Mutating an antibody Fv against a bacterial pyridoxamine 5'-phosphate oxidase domain

The target is a bacterial pyridoxamine 5'-phosphate oxidase N-terminal domain-containing protein.

Target sequence: MAQLTPGDVELLTGPHYATVVTLNPDGTPHATVTWIDAEDGHVLVNTAEGRRKARNLRRDPRAAVLVQADPYRWISITGTAVAAETGPVAEAHIDALSRRYDGRPWTPVDGQVRVRFRIRPDRIVRYG

Starting Fv: VH: EVQLVESGGGLVQPGGSLRLSCAASGFNLIIYPMHWVRQAPGKGLEWVASILPYFASTSYADSVKGRFTISADTSKNTAYLQMNSLRAEDTAVYYCARDEDDYLEYWGQGTLVTVSS VL: DIQMTQSPSSLSASVGDRVTITCRASQSIDDDLAWYQQKPGKAPKLLIYSAYILYSGVPSRFSGSRSGTDFTLTISSLQPEDFATYYCQQNYDGRATFGQGTKVEIK

Predicted complex (target, then binder):
């Protein structure tokens, strides 16, 4: 059982981008670079319904998350998506992320449904 | 507001070179795959190249491989397409587009490249 | 490489007609297919992504469907602003391959 340390949370809640890996139907990996967050010992990924990572996680909850401050300071998390949250909580979360990463509020996209996945850490590898 | 503005098109002789720019505003391009898509006069859309700036990872259509180079400068929030050894069949309007997880949500207005003697 | 075969290459229709356009992928691409509308002199506009999902601001008369490797764009009741060229596009392999396009013309 793996738990996020305060140092892990600092990386996940800072300005660093994450690589998020999910599994395609054929088992091949799908990797994207995205905003990341942490709350209550979970990694949070916010995306939109219908996107590849959302479709992948709803079918197969296994994920990997890599966050690096630089080549000599990073964490790699193997985890399991345990919740998919929509509605006001997901909208508030993407707005908070937009302010952290881009310095501006999120502009809602009409017809888009935001979803926030909660990923339980199962294994963590750290460097630095 | 997300915007993409292409520039650098023009008239060039066969064998010549041009560099196209795609200036992005309203977002940081570093995490978004950026694409160049071209359209020859009266023809359909043809994908040319892509880059994910965060990793500088690139991909090219076979028709341009070895002649074109896609790049990005994150400090200028701009993607580039260096086109060398230009041929008449490269004559097209060149669009840049932002990829969001498998689809091209935002497009620039396009810039015309004409390769002619 | 993944090939996208789009049909028909053109069609003539009247306002109010139901229009269907098809694309076939040369291999499975899951739901990784988008539809675009392009008017002369303009950049393409995204209509549908993930085979089924209507993009923001797109009228509900547009819809997408899939059967295996066959994908369909339907316009339930054609409007004057819908006369344009339509393209399908896959991005399953990161190469963003387009179909050859379907021109929808006024009859």
């Amino acid at each position: 059982m793996a738990q996020l340390t305060p140092g892990d949370v600092e990386l996940l809640t800072g300005p660093h981008y994450a690589t998020v890996v999910t599994l395609n139907p054929d088992g091949t990996p799908h990797a994207t670079v995205t905003w990341i967050d942490a709350e209550d010992g979970h990694v949070l990924v916010n995306t939109a319904e219908g996107r590849r990572k959302a479709r992948n996680l709803r079918r197969d909850p296994r994920a990997a998350v890599l966050v690096q401050a630089d080549p000599y300071r990073w964490i790699s998390i193997t985890g399991t998506a345990v919740a998919a949250e929509t509605g006001p909580v997901a909208e508030a979360h993407i707005d908070a992320l937009s302010r952290r990463y881009d310095g501006r509020p999120w502009t809602p996209v009409d017809g888009q449904v935001r979803v926030r996945f909660r990923i339980r850490p199962d294994r963590i590898v750290r460097y630095g | 507001e997300v915007q993409l503005v292409e520039s650098g098109g023009g008239l060039v002789q066969p064998g010549g070179s041009l560099r196209l720019s795609c200036a992005a505003s309203g977002f940081n391009l570093i995490i978004y795959p950026m694409h160049w898509v071209r359209q020859a006069p009266g023809k359909g859309l043809e994908w040319v190249a892509s880059i994910l700036p965060y990793f500088a990872s690139t991909s090219y259509a076979d028709s341009v491989k070895g002649r074109f180079t896609i790049s990005a400068d994150t400090s200028k929030n701009t993607a580039y397409l260096q086109m060398n050894s230009l041929r008449a069949e490269d004559t097209a309007v060149y669009y840049c587009a932002r990829d969001e997880d498998d689809y091209l949500e935002y497009w620039g207005q396009g810039t015309l490249v004409t390769v002619s003697s | 490489d993944i090939q996208m075969t789009q049909s028909p290459s053109s069609l003539s229709a009247s306002v109010g007609d139901r229009v269907t356009i098809t694309c076939r992928a040369s291999q499975s691409i899951d739901d990784d297919l988008a539809w675009y509308q392009q008017k002369p002199g303009k950049a393409p506009k995204l209509l549908i992504y993930s085979a089924y999902i209507l993009y923001s601001g797109v009228p509900s008369r547009f819809s997408g469907s899939r059967s295996g490797t066959d994908f369909t764009l339907t316009i339930s009741s054609l409007q004057p602003e819908d006369f344009a060229t339509y393209y399908c596009q896959q991005n399953y392999d990161g190469r963003a391959t387009f179909g050859q396009g379907t021109k929808v013309e006024i009859k």

The site combines a basic stretch (R51, R52, K53, R55) with a hydrophobic patch (Y17, V33, W35). Antibody residues carry H: or L: for the heavy or light chain, target residues have no prefix, and numbering is sequential along each chain. All structures and binding effects here are computed, and none has been tested experimentally. Each mutant is made from and compared with the template, the best design so far.

1. In the model, H:N28→T with H:Y54→L renders the antibody far less sticky toward the target. In the template, H:N28 hydrogen-bonds to target D102 and the H:Y54 ring rests against Y17 and V33. Threonine may not reach as far, and leucine offers no flat aromatic face, but the mutant cannot be placed reliably enough to check either idea.

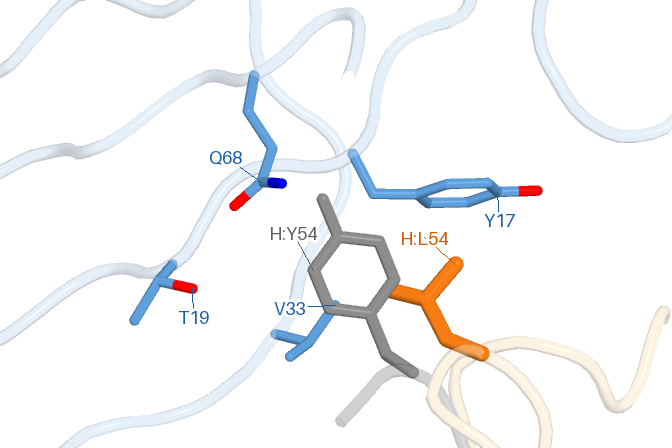
H:Y54→L near Y17, T19, V33 and Q68, with the old side chain gray, the new one orange and target residues blue. The close-ups each come from a single predicted structure, whose polar contacts are dashed; the text goes by what most predictions agree on, which may be fewer bonds.

2. With H:D102→E, predicted binding is about the same as the template's. The aspartate only grazes H30, R52 and R55, whereas glutamate, one methylene longer, lies against R52 and forms a salt bridge with it. An added ion pair need not improve a design, and the template stays.

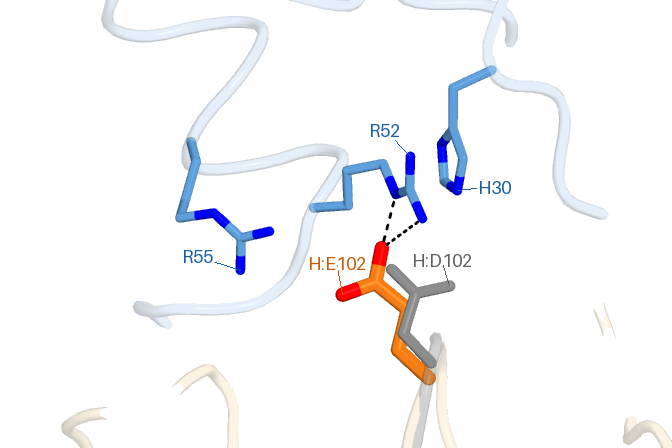
H:D102→E beside target H30, R52 and R55.

3. Owing to H:D101→S and L:S56→N, the complex is predicted to weaken greatly. H:D101 sits against R51 and R52, hydrogen-bonds to the backbone of R52 and K53, and pairs with the charge of K53. L:S56 bonds to the D110 backbone. Losing such a well-connected carboxylate is a plausible cause, though the mutant's pose is uncertain and either mutation could contribute.

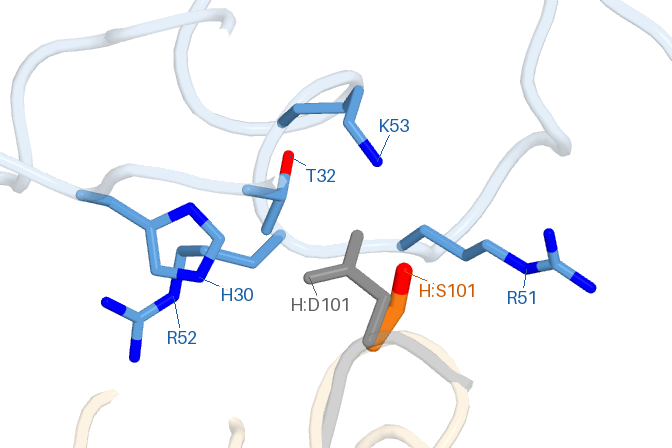
H:D101→S among target H30, T32, R51, R52 and K53.

4. H:Y54→N with L:I53→L makes the modeled antibody much less sticky. L:I53 only brushes G50, so suspicion falls on trading the ring that covers Y17 and V33 for a small polar amide. No dependable pose emerges to confirm this.

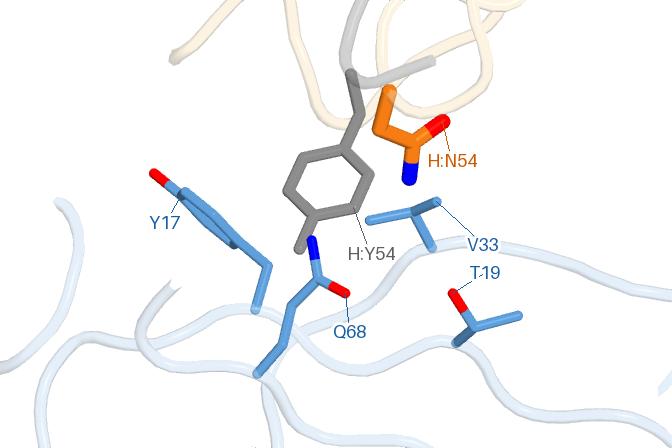
H:Y54→N laid onto the earlier design's pose, near target Y17, T19, V33 and Q68.

5. For H:F27→L with L:D32→H, the prediction is far looser binding than the template's. H:F27 hardly meets target D102 and R104, but L:D32 forms salt bridges with both R52 and R55, which a mostly neutral histidine would struggle to replace. The phenylalanine might also support its own loop, and the mutant's placement is unresolved.

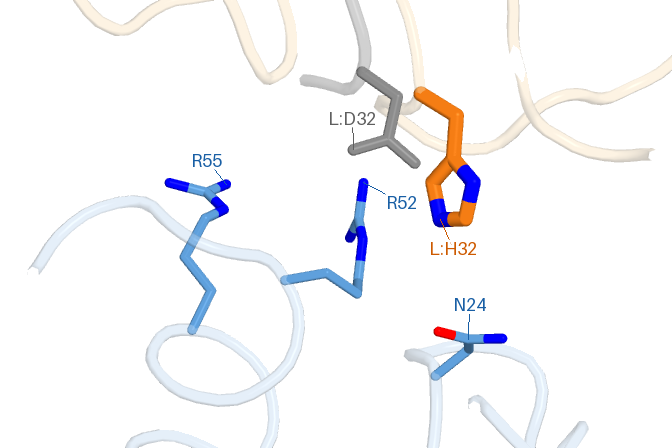
L:D32→H beside target N24, R52 and R55.

6. With H:D102→E and L:S56→A, the computed complex stays about as stable as before. This time H:E102 only skims H30 and R52. Alanine gives up the serine's hydrogen bond to the D110 backbone but nestles against V109 and D110, suggesting that this bond is dispensable. The starting design remains the template.

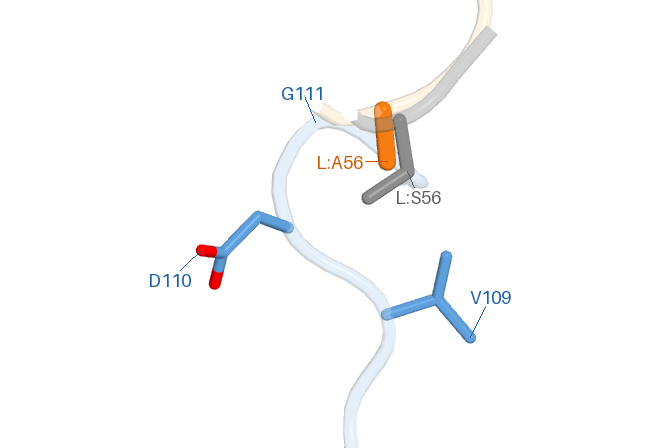
L:S56→A beside target V109, D110 and G111.

7. In the model, L:D31→Y renders the antibody stickier. The aspartate scarcely reaches R55, while tyrosine lies against it. A broad ring suits arginine's long chain and flat charged group, and apparently offers more than an acid that forms no salt bridge. Nearby, L:D32 gains packing against R52, and L:N91 gains a backbone hydrogen bond to it. This mutant becomes the template.

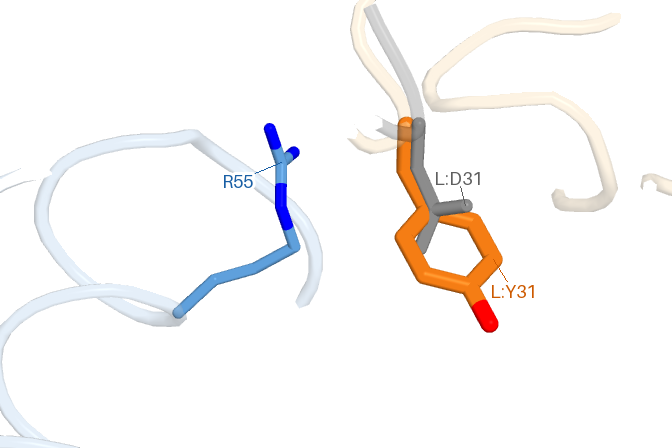
L:D31→Y beside target R55.

8. With L:D32→W and L:Y92→Q, binding is expected to be looser than the template's. Tryptophan contacts R52 and R55 but forfeits both salt bridges. Glutamine loses the tyrosine's hydrogen bond to D26 and its backbone bond to R52. The bridge from L:D30 to R55 and the bond from H:Y103 to R51 also disappear, and new hydrogen bonds from H:D101 apparently do not compensate.

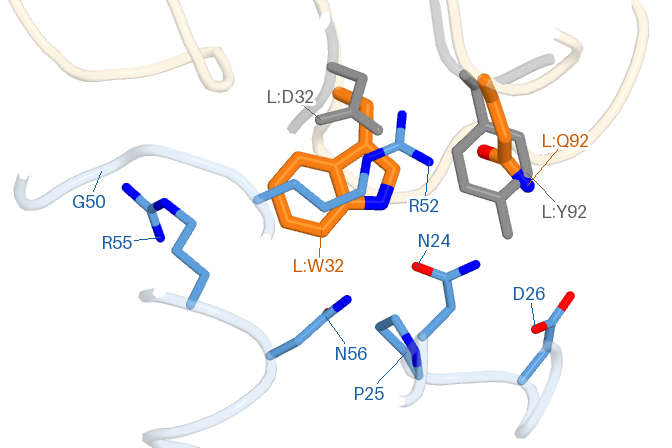
L:D32→W and L:Y92→Q near target N24, D26, R52 and R55.

9. Owing to H:Y32→L, the modeled complex weakens sharply and has no reliable pose. The tyrosine makes only glancing contact with W35, so its target contacts do not explain the loss. It may help hold the heavy-chain loops in shape.

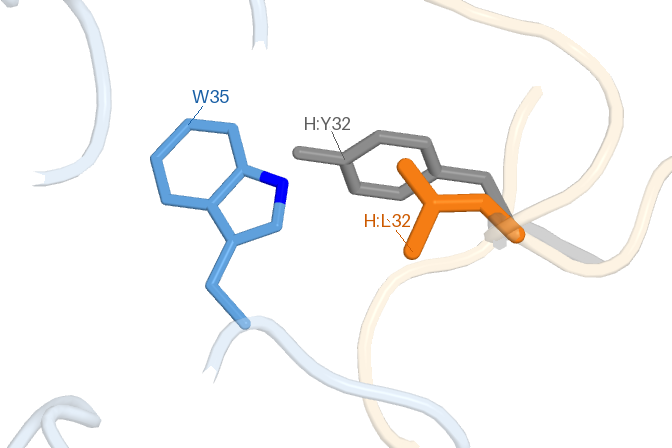
H:Y32→L beside target W35.

10. H:Y54→P with L:Y92→F is predicted to make the antibody far less sticky. Proline removes the aromatic ring from Y17 and V33 and constrains the backbone, while phenylalanine lacks the hydroxyl that presumably bonds to D26. Either could matter, and the new contacts cannot be assigned with confidence.

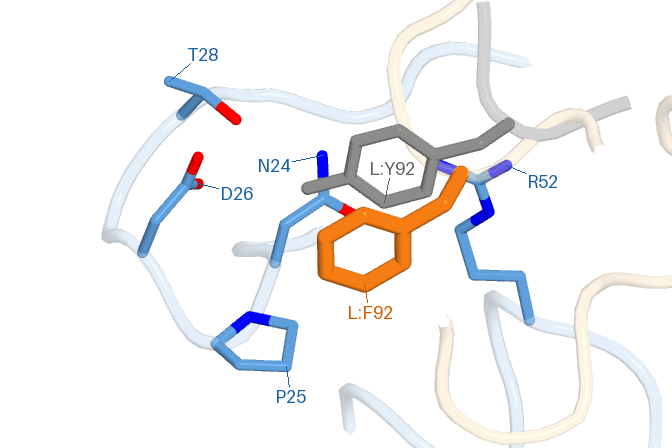
L:Y92→F near target N24, P25, D26 and R52.

11. For H:F55→Y with L:Y92→W, the prediction is tighter binding than the template's. H:Y55 keeps the contact with V33 and adds a hydrogen bond to T19. L:W92 loses the bond to D26 but spreads its larger ring over N24 and R52. It retains its backbone bond to R52, while L:N91 loses its own. Both mutations enter the template, their separate contributions unknown.

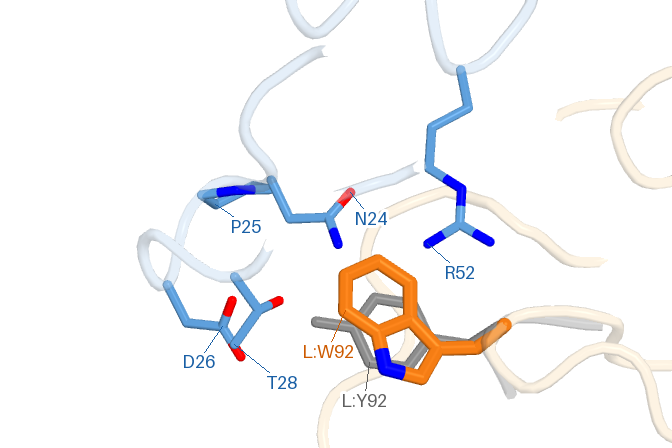
L:Y92→W near target N24, P25, D26 and R52.

12. With H:E100→A, the complex is expected to hold about as well as before. Alanine surrenders the packing and salt bridge with R51. Meanwhile H:L52 meets V33, and H:D101 gains hydrogen bonds to H30 and the K53 backbone, which may offset the loss. The template keeps H:E100.

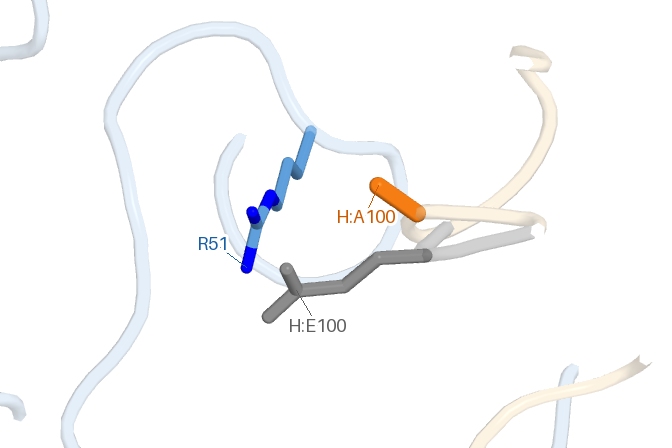
H:E100→A beside target R51.

13. In the model, H:Y54→V with L:S56→Y leaves the antibody much less sticky. Valine still touches V33 but no longer reaches Y17. L:Y56 lies against V109 and D110 without the serine's hydrogen bond. Uncovering Y17 probably hurts, and the added light-chain bulk may too.

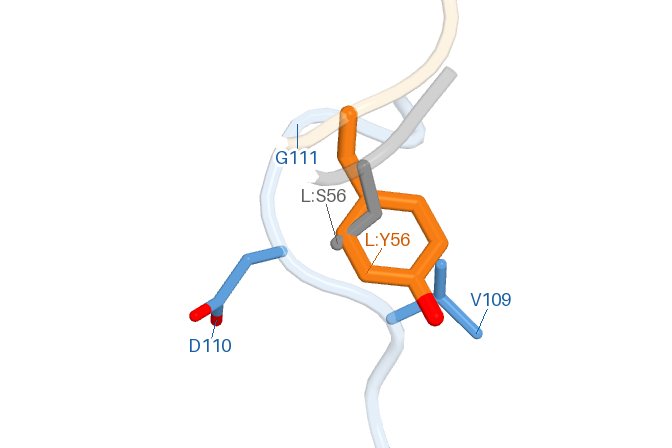
L:S56→Y beside target V109, D110 and G111.

14. With H:Y54→N and L:S50→N, computed binding is far looser than the template's. The ring over Y17 and V33 is again removed, now along with a serine that hydrogen-bonds to R55 and the G50 backbone. Asparagine may fit that small position poorly, though the pose is too uncertain to tell.

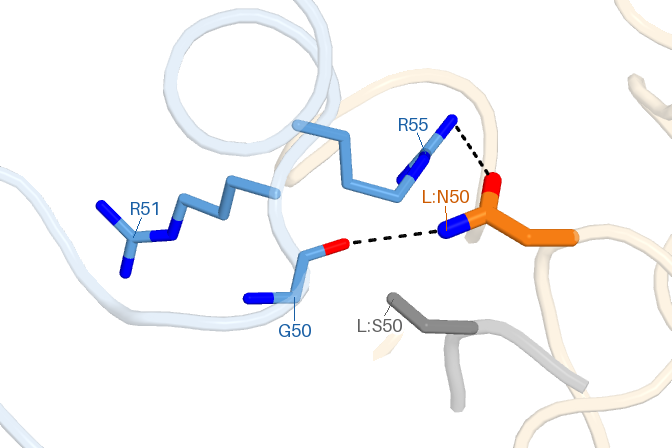
L:S50→N beside target G50, R51 and R55.

15. After H:G26→K, the predicted strength of the complex is essentially unchanged. Glycine's backbone hydrogen bond to R104 is lost, and lysine only brushes that arginine. Packing gained elsewhere, by H:L52 on V33, H:Y103 on R51 and L:W92 on P25, may balance this. The glycine stays.

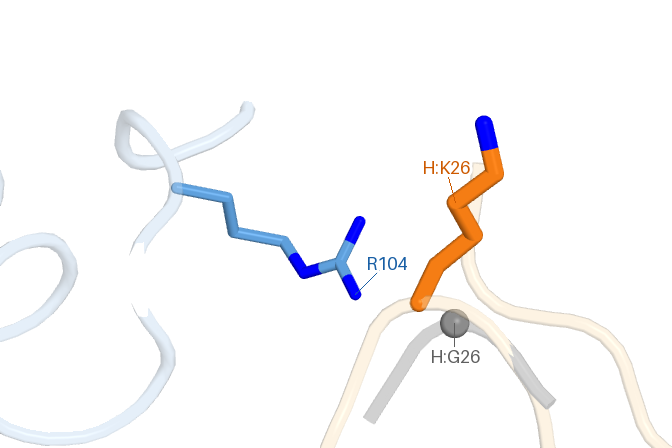
H:G26→K beside target R104.

16. H:Y54→V with L:I53→L renders the modeled antibody less sticky. Leucine contacts G50 just as isoleucine does, while valine again keeps V33 and loses Y17. This points to the missing ring, although H:Y54 is not mutated alone.

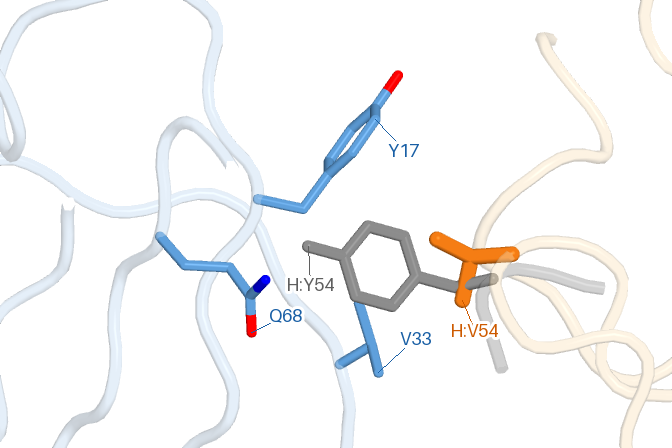
H:Y54→V near target Y17, V33 and Q68.

17. For H:D101→E with H:D102→E, the prediction is tighter binding than the template's. H:D101 contacts R51 and forms a salt bridge with K53. H:E101 keeps both, adds packing against H30, T32 and K53, and bonds to the backbone of R52 and K53. H:E102 preserves the salt bridge with R52 that the aspartate makes in this template, packs against that arginine and hydrogen-bonds to H30, while L:D32 loses its R52 packing. The same charge with longer reach seems to suit this region. H:D102→E alone is neutral in the starting design, so the gain may depend on H:E101, the pairing or the newer template. Both mutations are kept.

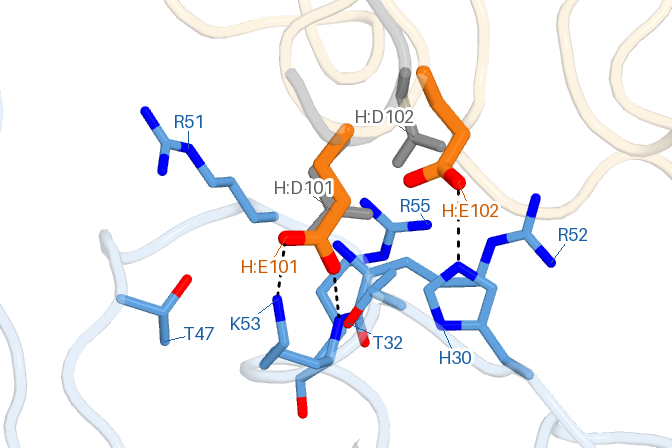
H:D101→E and H:D102→E among target H30, T32, R51, R52 and K53.

The best design carries L:D31→Y, H:F55→Y, L:Y92→W, H:D101→E and H:D102→E. It is predicted to bind far better than the starting Fv, and its interface is modeled with confidence.

Final Fv: VH: EVQLVESGGGLVQPGGSLRLSCAASGFNLIIYPMHWVRQAPGKGLEWVASILPYYASTSYADSVKGRFTISADTSKNTAYLQMNSLRAEDTAVYYCARDEEEYLEYWGQGTLVTVSS VL: DIQMTQSPSSLSASVGDRVTITCRASQSIDYDLAWYQQKPGKAPKLLIYSAYILYSGVPSRFSGSRSGTDFTLTISSLQPEDFATYYCQQNWDGRATFGQGTKVEIK

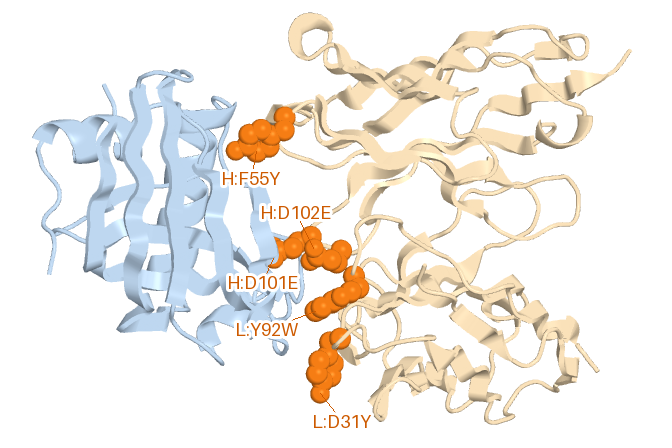
The final complex, with the target pale blue, the antibody pale orange and side chains that differ from the start as orange spheres.

Against this target, the predictions favor acids that reach the basic stretch: glutamates at H:101 and H:102 for K53 and R52, and aspartates at L:30 for R55 and L:32 for both R52 and R55. Charge is not needed everywhere, since H:100 tolerates alanine. Beside the acids, they favor large rings against the arginines, with tyrosine at L:31 and tryptophan at L:92.

On the hydrophobic patch, they favor tyrosine at H:54 to span Y17 and V33, alongside the unmutated H:I30 and H:I31, and tyrosine at H:55 to bond with T19. They argue against replacing H:Y32 with leucine, despite its slight contact. On the evidence of paired mutations, they also discourage shrinking H:Y54 or removing the negative charge at H:101 or L:32.